# Fitting a minibinder to a loop-rich site on a diphosphokinase

A protein surface made largely of loops poses a mixed chemical problem. Its exposed hydrocarbon groups favor burial, while the backbone and charged groups beside them pay a price if they lose water without gaining a partner. Such a site was the subject here, on 2-amino-4-hydroxy-6-hydroxymethyldihydropteridine diphosphokinase from Chloroflexota, an enzyme of folate biosynthesis.

Target sequence: MELMAVSSKVFVGVGSNLGDKSENIRLAINEIKKNSLLLKASGIYESFPLGFSTQPNFLNSVCELTTDLDPWGFLRRLMFIEESFGRTRTFVNAPREIDLDILLWGSMRINQPGLVIPHPRMESRGFVLGPLLELDPAIIHPHSCRPLIEVYNSLGKFDKPVRINVKTSCLGEED

Starting minibinder, 77 residues: QLTAEESRELVAALIQALSPEELDRFIEAFEANGHDPEAVYELFKEFIGADDDSDATIVLFRYFYQAIQERVRRRRQ

Folding the sequences together gives this model.
């Protein structure tokens, strides 16, 4: 048996704070699957805006996948998906129907205008780390070399999201 | 586990149970210290009789904090 070339595992953050947030996440994951092999998706996590923020709560998930696209091609695909959810009409401070971020691409490090992998803010974002660590609790950040479980555990108690149960009716017509 | 709706219903009941003096303490804590949630959280634990930072306490507090934030917004109108 010949070993096939193994595509790097890609982790994608999926977030929404406008509209039917859980449905937006589900639909975005379905769009991502059109150009990738989805390996796992995390549950849905909720994070709260504290302080003066009037933004709605965010819902977040993380996908683990492989794709035949290179990082720039995949980024362009993700941007296309975001635009299909109405991103082109955003004003400053407007809530977003969907946000898609490349978090990790194997152990790759890319630092170019418009494309930074690992995602430059992932180590400070509980709403990224929580669902990511559900998928793979042993991940080590390829730049800082820190186990991400330790990074997550160092966050404050209010900086961590809560995994939530999503009612079947929120999934819409697929029932 | 409680749904978001069940949590909001619980919080509404908790806020209704506050005396005017207790509600004022929460509002003062909310407005102090650059809206740092820690002061509100410590009062919240005192009010419900919790002595730890369990996930359940933190989750309920998050909904409670949002309810206090909304009461502050309404009073300023």
């Amino acid at each position: 048996m010949e070993l096939m070339a193994v595509s790097s595992k890609v982790f994608v953050g999926v977030g929404s704070n406008l509209g039917d947030k859980s449905e937006n996440i589900r639909l975005a994951i379905n769009e991502i699957k059109k150009n990738s092999l989805l390996l796992k998706a995390s549950g849905i996590y909720e994070s709260f805006p504290l302080g003066f923020s009037t933004q709605p709560n965010f819902l977040n998930s993380v996908c683990e996948l492989t794709t035949d696209l290179d990082p720039w091609g995949f980024l362009r695909r993700l941007m296309f998906i975001e635009e299909s959810f109405g991103r082109t009409r955003t004003f400053v401070n407007a809530p977003r129907e969907i946000d898609l971020d490349i978090l990790l691409w194997g152990s790759m490090r890319i630092n170019q205008p418009g494309l930074v992998i690992p995602h430059p803010r992932m180590e400070s974002r509980g709403f990224v780390l929580g669902p990511l660590l559900e998928l793979d609790p042993a991940i080590i950040h390829p730049h800082s070399c820190r186990p991400l479980i330790e990074v997550y555990n160092s966050l404050g108690k209010f900086d961590k999201p809560v995994r939530i149960n999503v009612k079947t009716s929120c999934l819409g017509e697929e029932d | 586990q409680l749904t978001a709706e069940e949590s909001r219903e619980l919080v509404a009941a908790l806020i209704q149970a506050l005396s005017p003096e207790e509600l004022d303490r929460f509002i003062e804590a909310f407005e102090a210290n650059g809206h740092d949630p820690e002061a509100v959280y410590e009062l919240f634990k005192e009010f419900i009789g919790a002595d730890d930072d369990s996930d359940a306490t933190i989750v309920l507090f998050r909904y409670f904090y949002q309810a206090i934030q909304e009461r502050v917004r309404r009073r300023r109108q």

The site comprised a target loop beginning at Phe48, the adjacent strand residue Glu46, a helix carrying Lys157 and Phe158, and a loop containing Val162. The binder approached mainly with helices 3 and 4. Nothing was measured in a laboratory: every structure and every outcome was computed. Each candidate was built from, and compared with, the best design so far.

## Candidate 1: P37M, R62Y, Y63G

Predicted affinity was far lower, and no reliable bound arrangement emerged. Binder Pro37 had lain against target Leu50 and Phe158. On helix 4, Arg62 and Tyr63 had both touched target Phe48 and hydrogen-bonded to the Phe158/Lys160 backbone and Glu46, respectively. Glycine offers no side chain and tends to destabilize helices, but the three mutations could not be judged separately.

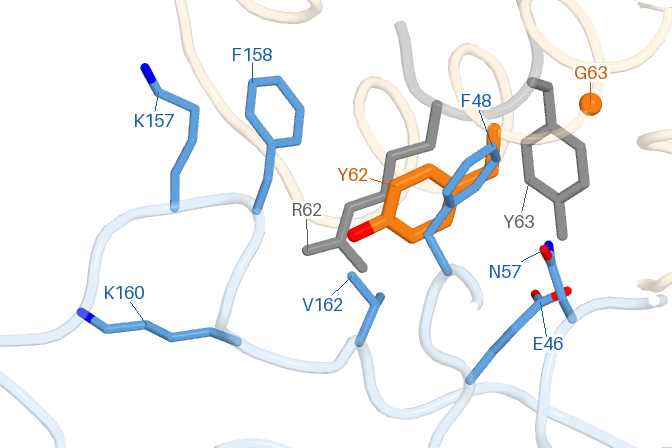
R62Y and Y63G near target Glu46, Phe48 and Phe158, with old side chains gray, new ones orange and target residues blue. Dashes in these pictures mark polar contacts in a single prediction; the text follows the consensus of the predictions, so the two can differ.

## Candidate 2: P37K, Y41M, I58F

This candidate was expected to be a much weaker binder, and it also lacked a dependable placement. The three original residues had together covered target Leu50, Lys157 and Phe158. Introducing a charge and reshaping two side chains may have spoiled that fit.

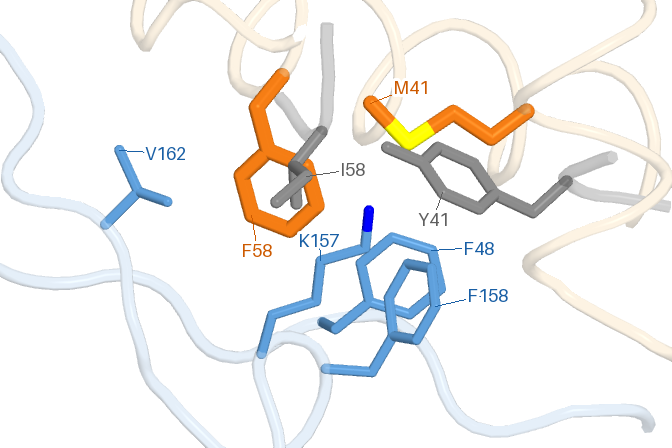
I58F and Y41M beside target Lys157 and Phe158.

## Candidate 3: A39P, R62L

Predicted affinity rose, making this the best design so far. Binder Leu62 gave up arginine's backbone hydrogen bonds but lay against target Phe48 and Leu50, while binder Asp53 gained a salt bridge to target Lys157. Leucine plausibly suited these nonpolar neighbors better than a charged group. Pro39 made no lasting target contact, though it could have contributed indirectly.

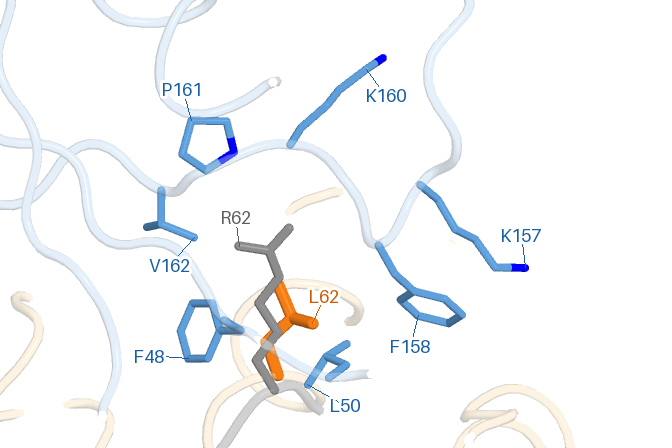
R62L near target Phe48, Leu50 and Phe158.

## Candidate 4: E38I, R73A

A weaker binder was predicted. On helix 3, Ile38 traded glutamate's salt bridge with target Lys157 for contact with Phe158, and Ala73 lost a marginal contact with target Thr54. The binder shifted, drawing its Tyr63 off target Phe48 and its Tyr65 off Leu50, which may have outweighed the contacts gained.

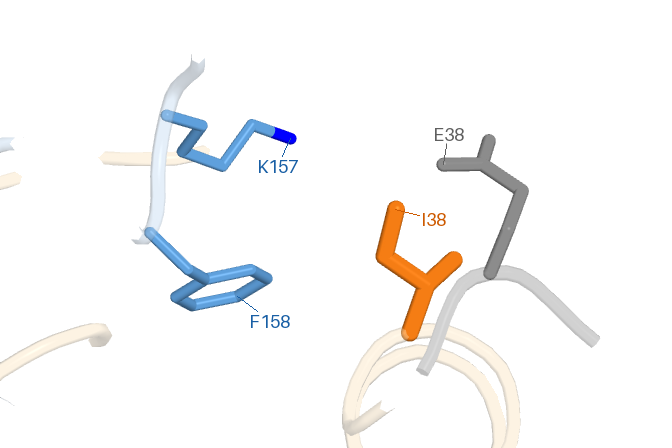
E38I beside target Lys157 and Phe158.

## Candidate 5: S19T, R73L

Predicted affinity was essentially unchanged, and the pair was not kept. Binder loop position 19 stayed clear of the target. Leu73, near the end of helix 4, only grazed target Thr54, as arginine had.

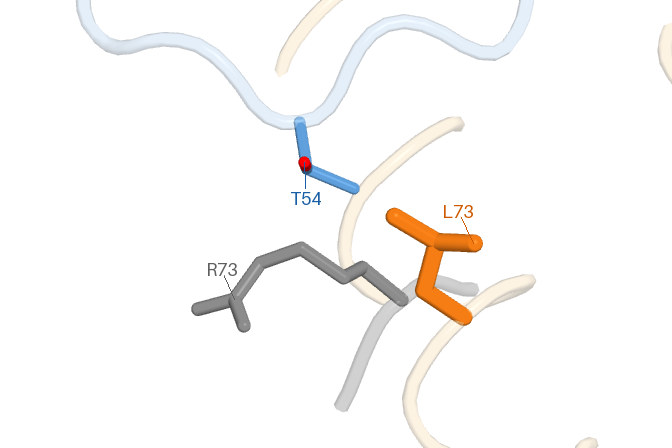
R73L near target Thr54.

## Candidate 6: N33S, R73L

This pair was expected to give a stronger binder, and both mutations were carried forward. Leu73 now rested on target Phe52, a suitable aromatic partner. Binder Glu31 reached that ring too, and His35 hydrogen-bonded to the target Leu50 backbone. Since R73L had brought no gain alongside S19T, Ser33 on helix 2 may have helped seat the binder, despite making no steady contact itself.

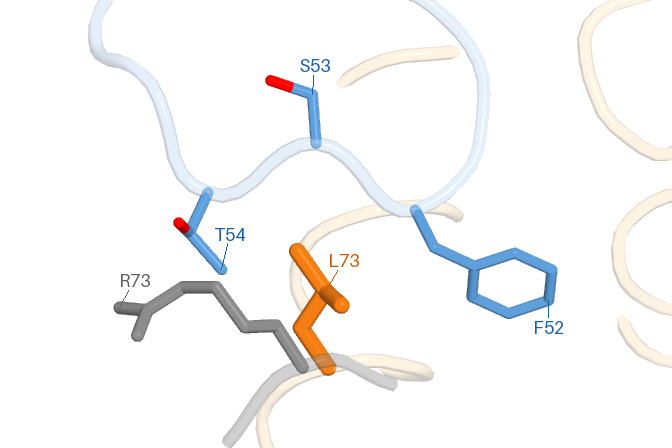
R73L beside target Phe52, Ser53 and Thr54.

## Candidate 7: T3E, P37D, Q66Y

Predicted affinity fell sharply. Binder Tyr66 still touched target Phe48 but lost glutamine's hydrogen bond to Asn57. Asp37 left target Leu50 and put a charge against Phe158, probably a poor match, while Glu3 made no steady contact. Binder Phe30, Glu31 and His35 also lost interactions with the target's Leu50–Phe52 stretch.

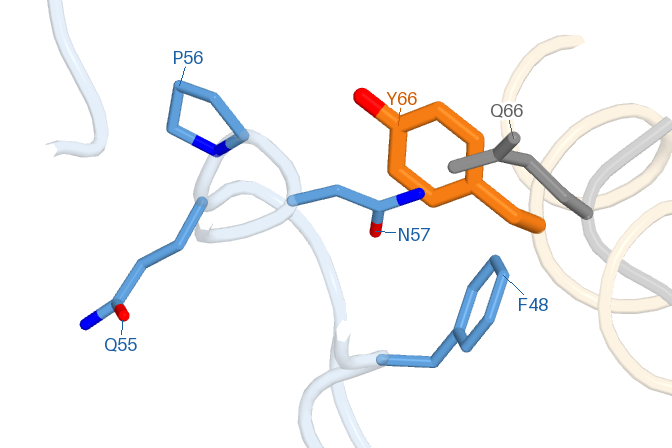
Q66Y near target Phe48 and Asn57.

## Candidate 8: P37I, Y41F

Even these hydrophobic mutations on helix 3 lowered predicted affinity. Both residues kept their partners among target Leu50, Lys157 and Phe158, so the contacts explained little. Binder His35 did lose its hydrogen bond to the Leu50 backbone, perhaps because replacing the rigid proline altered the neighboring loop.

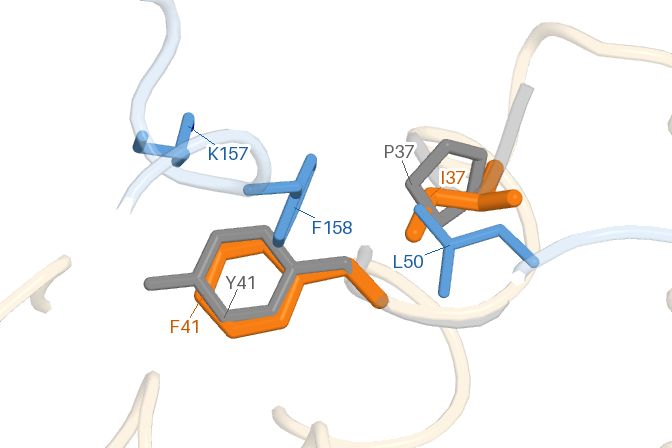
P37I and Y41F against target Leu50, Lys157 and Phe158.

## Candidate 9: R8H, Y63M, Y65V

A far weaker binder was expected, with no trustworthy docked position. Target Glu46 had formed a salt bridge with binder Arg8 and a hydrogen bond with Tyr63. Binder Tyr65 had covered target Leu50 and bonded to the Gly51 backbone. The replacements were poorly equipped to reproduce these polar links, a likely reason for the loss.

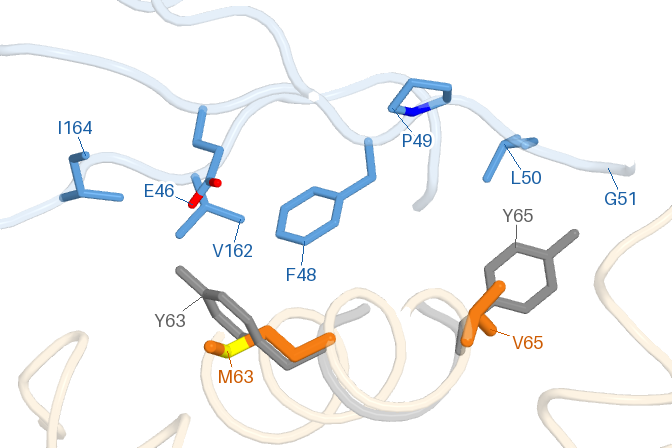
Y65V and Y63M, laid onto the earlier design's pose, near target Glu46, Phe48, Leu50 and Gly51.

## Candidate 10: E38D, V59A, L73A

Shortening these three side chains reduced predicted affinity. Binder Asp38 kept the salt bridge to target Lys157 and Ala59 still touched Val162, but Ala73 no longer reached Phe52. The binder moved, and its Phe30 and Glu31 also left that ring, suggesting that uncovering it was costly.

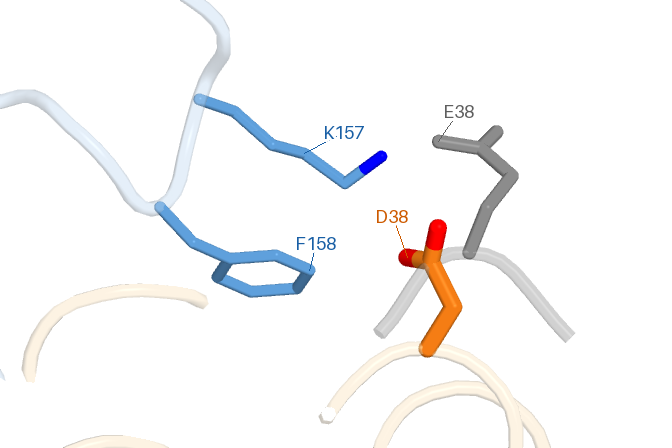
E38D beside target Lys157 and Phe158.

## Candidate 11: Y63V, Q69V

The candidate was expected to bind more weakly. Binder Val63 lost tyrosine's contacts with target Glu46 and Phe48. In a shifted complex, Val69 touched target Thr54 and Gln55, replacing glutamine's hydrogen bonds to the Pro49 and Gly51 backbone. Valine's side chain cannot form such bonds and is also poorly suited to helices.

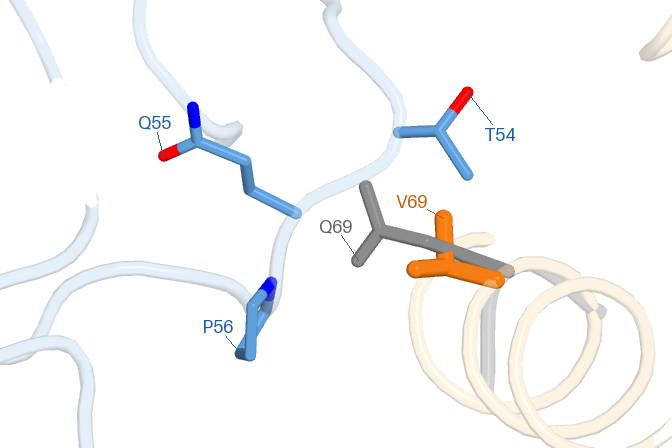
Q69V near target Thr54, Gln55 and Pro56, with the old binder laid onto the new pose.

## Candidate 12: L62A, R76A

Predicted affinity was lower. Binder Ala62 still touched target Phe48, though with less surface to offer. Ala76 lost arginine's contact with target Phe52, as did binder Phe30 and Glu31. Thinner coverage of either ring could have been responsible.

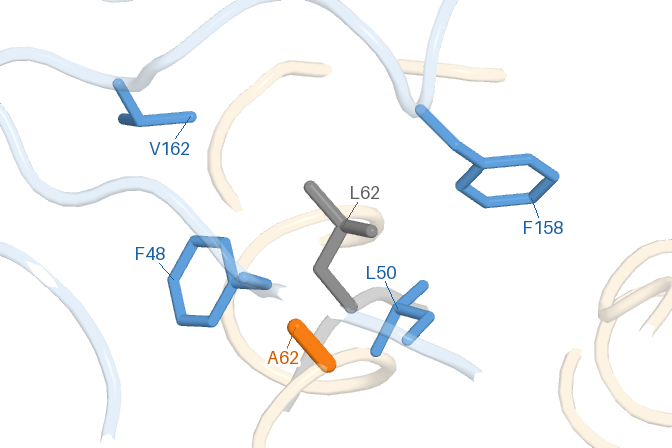
L62A near target Phe48 and Leu50.

## Candidate 13: L18A, S19T, H35G

Predicted affinity was higher, and this became the best design so far. Binder positions 18 and 19 made no steady contact. Gly35 gave up histidine's hydrogen bond to target Leu50 and merely brushed Gly51 and Phe52.

The gains lay elsewhere: binder Ala4 formed a backbone-to-backbone hydrogen bond with target Asn165, Glu38 met target Phe158, and Phe61 met target Phe48, although some other contacts lapsed. The altered loops may have let the helices settle differently, but no single mutation could be credited.

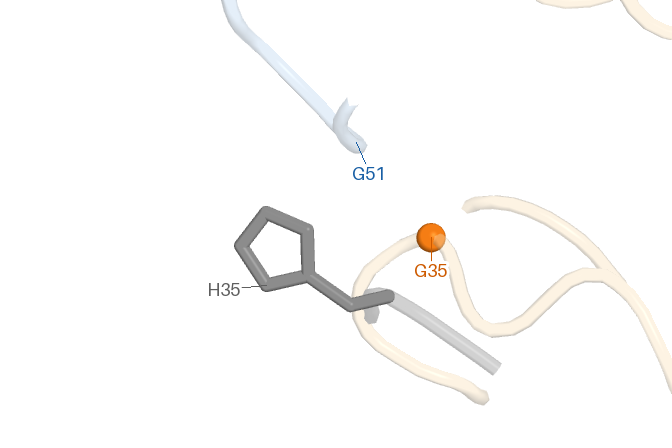
H35G near target Gly51, with the old binder laid onto the new pose.

## Candidate 14: L62Q, V72F

These mutations gave a large drop in predicted affinity. Binder Leu62 had spanned target Glu46, Phe48 and Val162, whereas Gln62 retained only Phe48. Phe72 touched target Phe52, as valine had. The links to target Asn165 and from binder Asp53 to Lys157 disappeared. A polar amide probably suited position 62 poorly, though the bulkier Phe72 may have shared the blame.

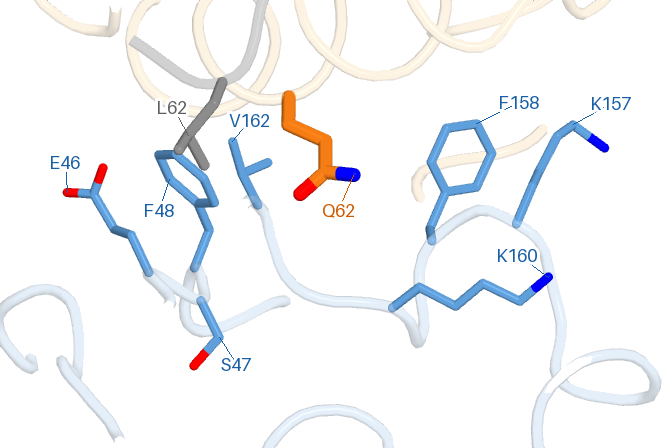
L62Q among target Glu46, Phe48 and Val162.

## Candidate 15: F61V, Q69L

Predicted affinity held about level, and neither mutation was retained. Binder Val61 kept target Phe48 but lost Phe158. Leu69 exchanged hydrogen bonds to the target Leu50 and Gly51 backbone for contact with Phe52, while remaining on Pro49. New nonpolar contacts apparently offset the losses.

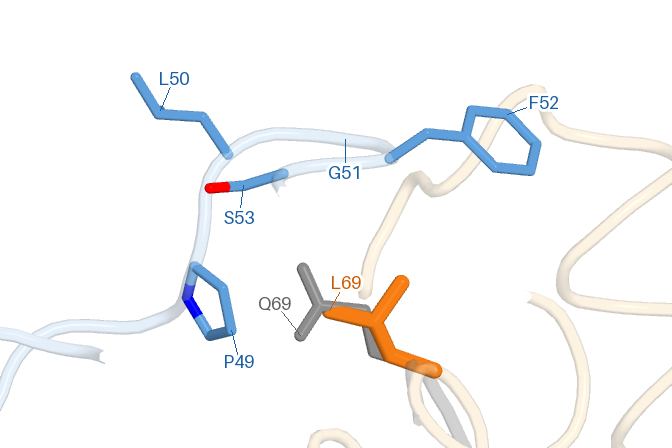
Q69L along the target loop from Pro49 to Ser53.

## Candidate 16: T3S, Y65K, L73Y

A much weaker binder was predicted. Binder Lys65 hydrogen-bonded to the target Pro49 backbone but lost tyrosine's packing against Phe48 and Pro49. Tyr73 lay on target Thr54 instead of Phe52, and Ser3 left target Lys167. The backbone bond to Asn165 also vanished. The new polar links seemingly could not repay these losses.

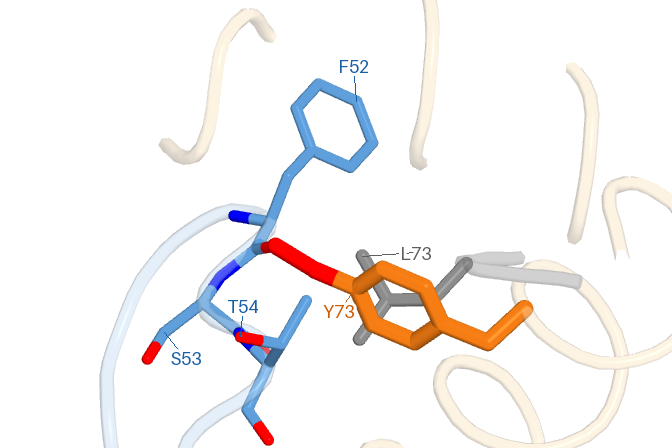
L73Y near target Phe52 and Thr54.

## Candidate 17: T3E, F61N

Predicted affinity was far lower. Binder Glu3 added contact with target Asn165 and a hydrogen bond to the Lys167 backbone, but Asn61 scarcely reached target Phe48 and Phe158. Because valine had been tolerated at 61 alongside Q69L, lost hydrophobicity was a plausible cause. However, T3E had also appeared in another large decline and could not be cleared.

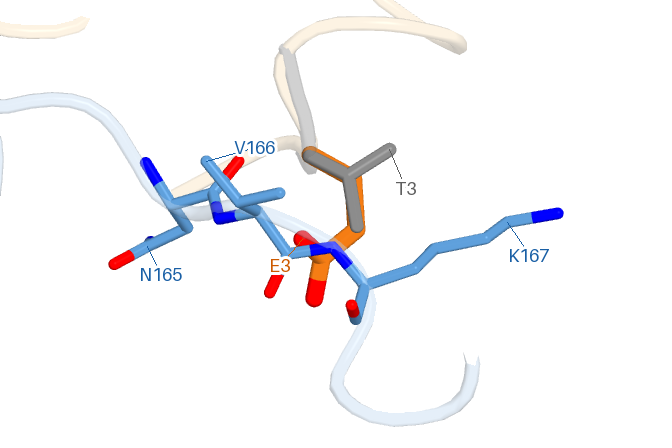
T3E beside target Asn165, Val166 and Lys167.

## What this target wants from a binder

Candidate 13 was the best overall, carrying L18A, S19T, N33S, H35G, A39P, R62L and R73L. Its interface was modelled with confidence, and its predicted affinity was far higher than that of the starting design.

Final sequence: QLTAEESRELVAALIQAATPEELDRFIEAFEASGGDPEPVYELFKEFIGADDDSDATIVLFLYFYQAIQERVLRRRQ

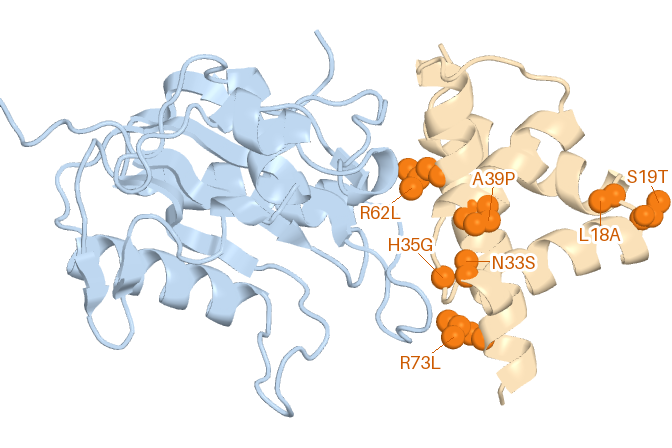
The final complex, with the target pale blue, the binder pale orange and side chains that differ from the start as orange spheres.

The predictions favored covering three target phenylalanines. Phe48 was met by binder Ile58, Phe61, Leu62 and Tyr65; Phe52 by Phe30, Val72, Leu73 and Arg76; and Phe158 by Pro37, Glu38, Tyr41 and Phe61. The preferred binder side chains were leucine at 62 and 73, a hydrophobic residue at 61, proline at 37 and tyrosine at 65.

Polar partners completed the favored interface: binder Tyr63 and Gln66 for target Glu46, Asp53 for Lys157, and the Ala4 backbone for Asn165. At binder position 69, either glutamine bonding to the target backbone or leucine packing against the loop appeared acceptable.

The predictions disfavored designs with charge at binder position 37 or 65, polar amides at 61 or 62, alanine at 62 or 73, or loss of Tyr63. Because mutations always came in groups, these preferences remained inferences about computed complexes.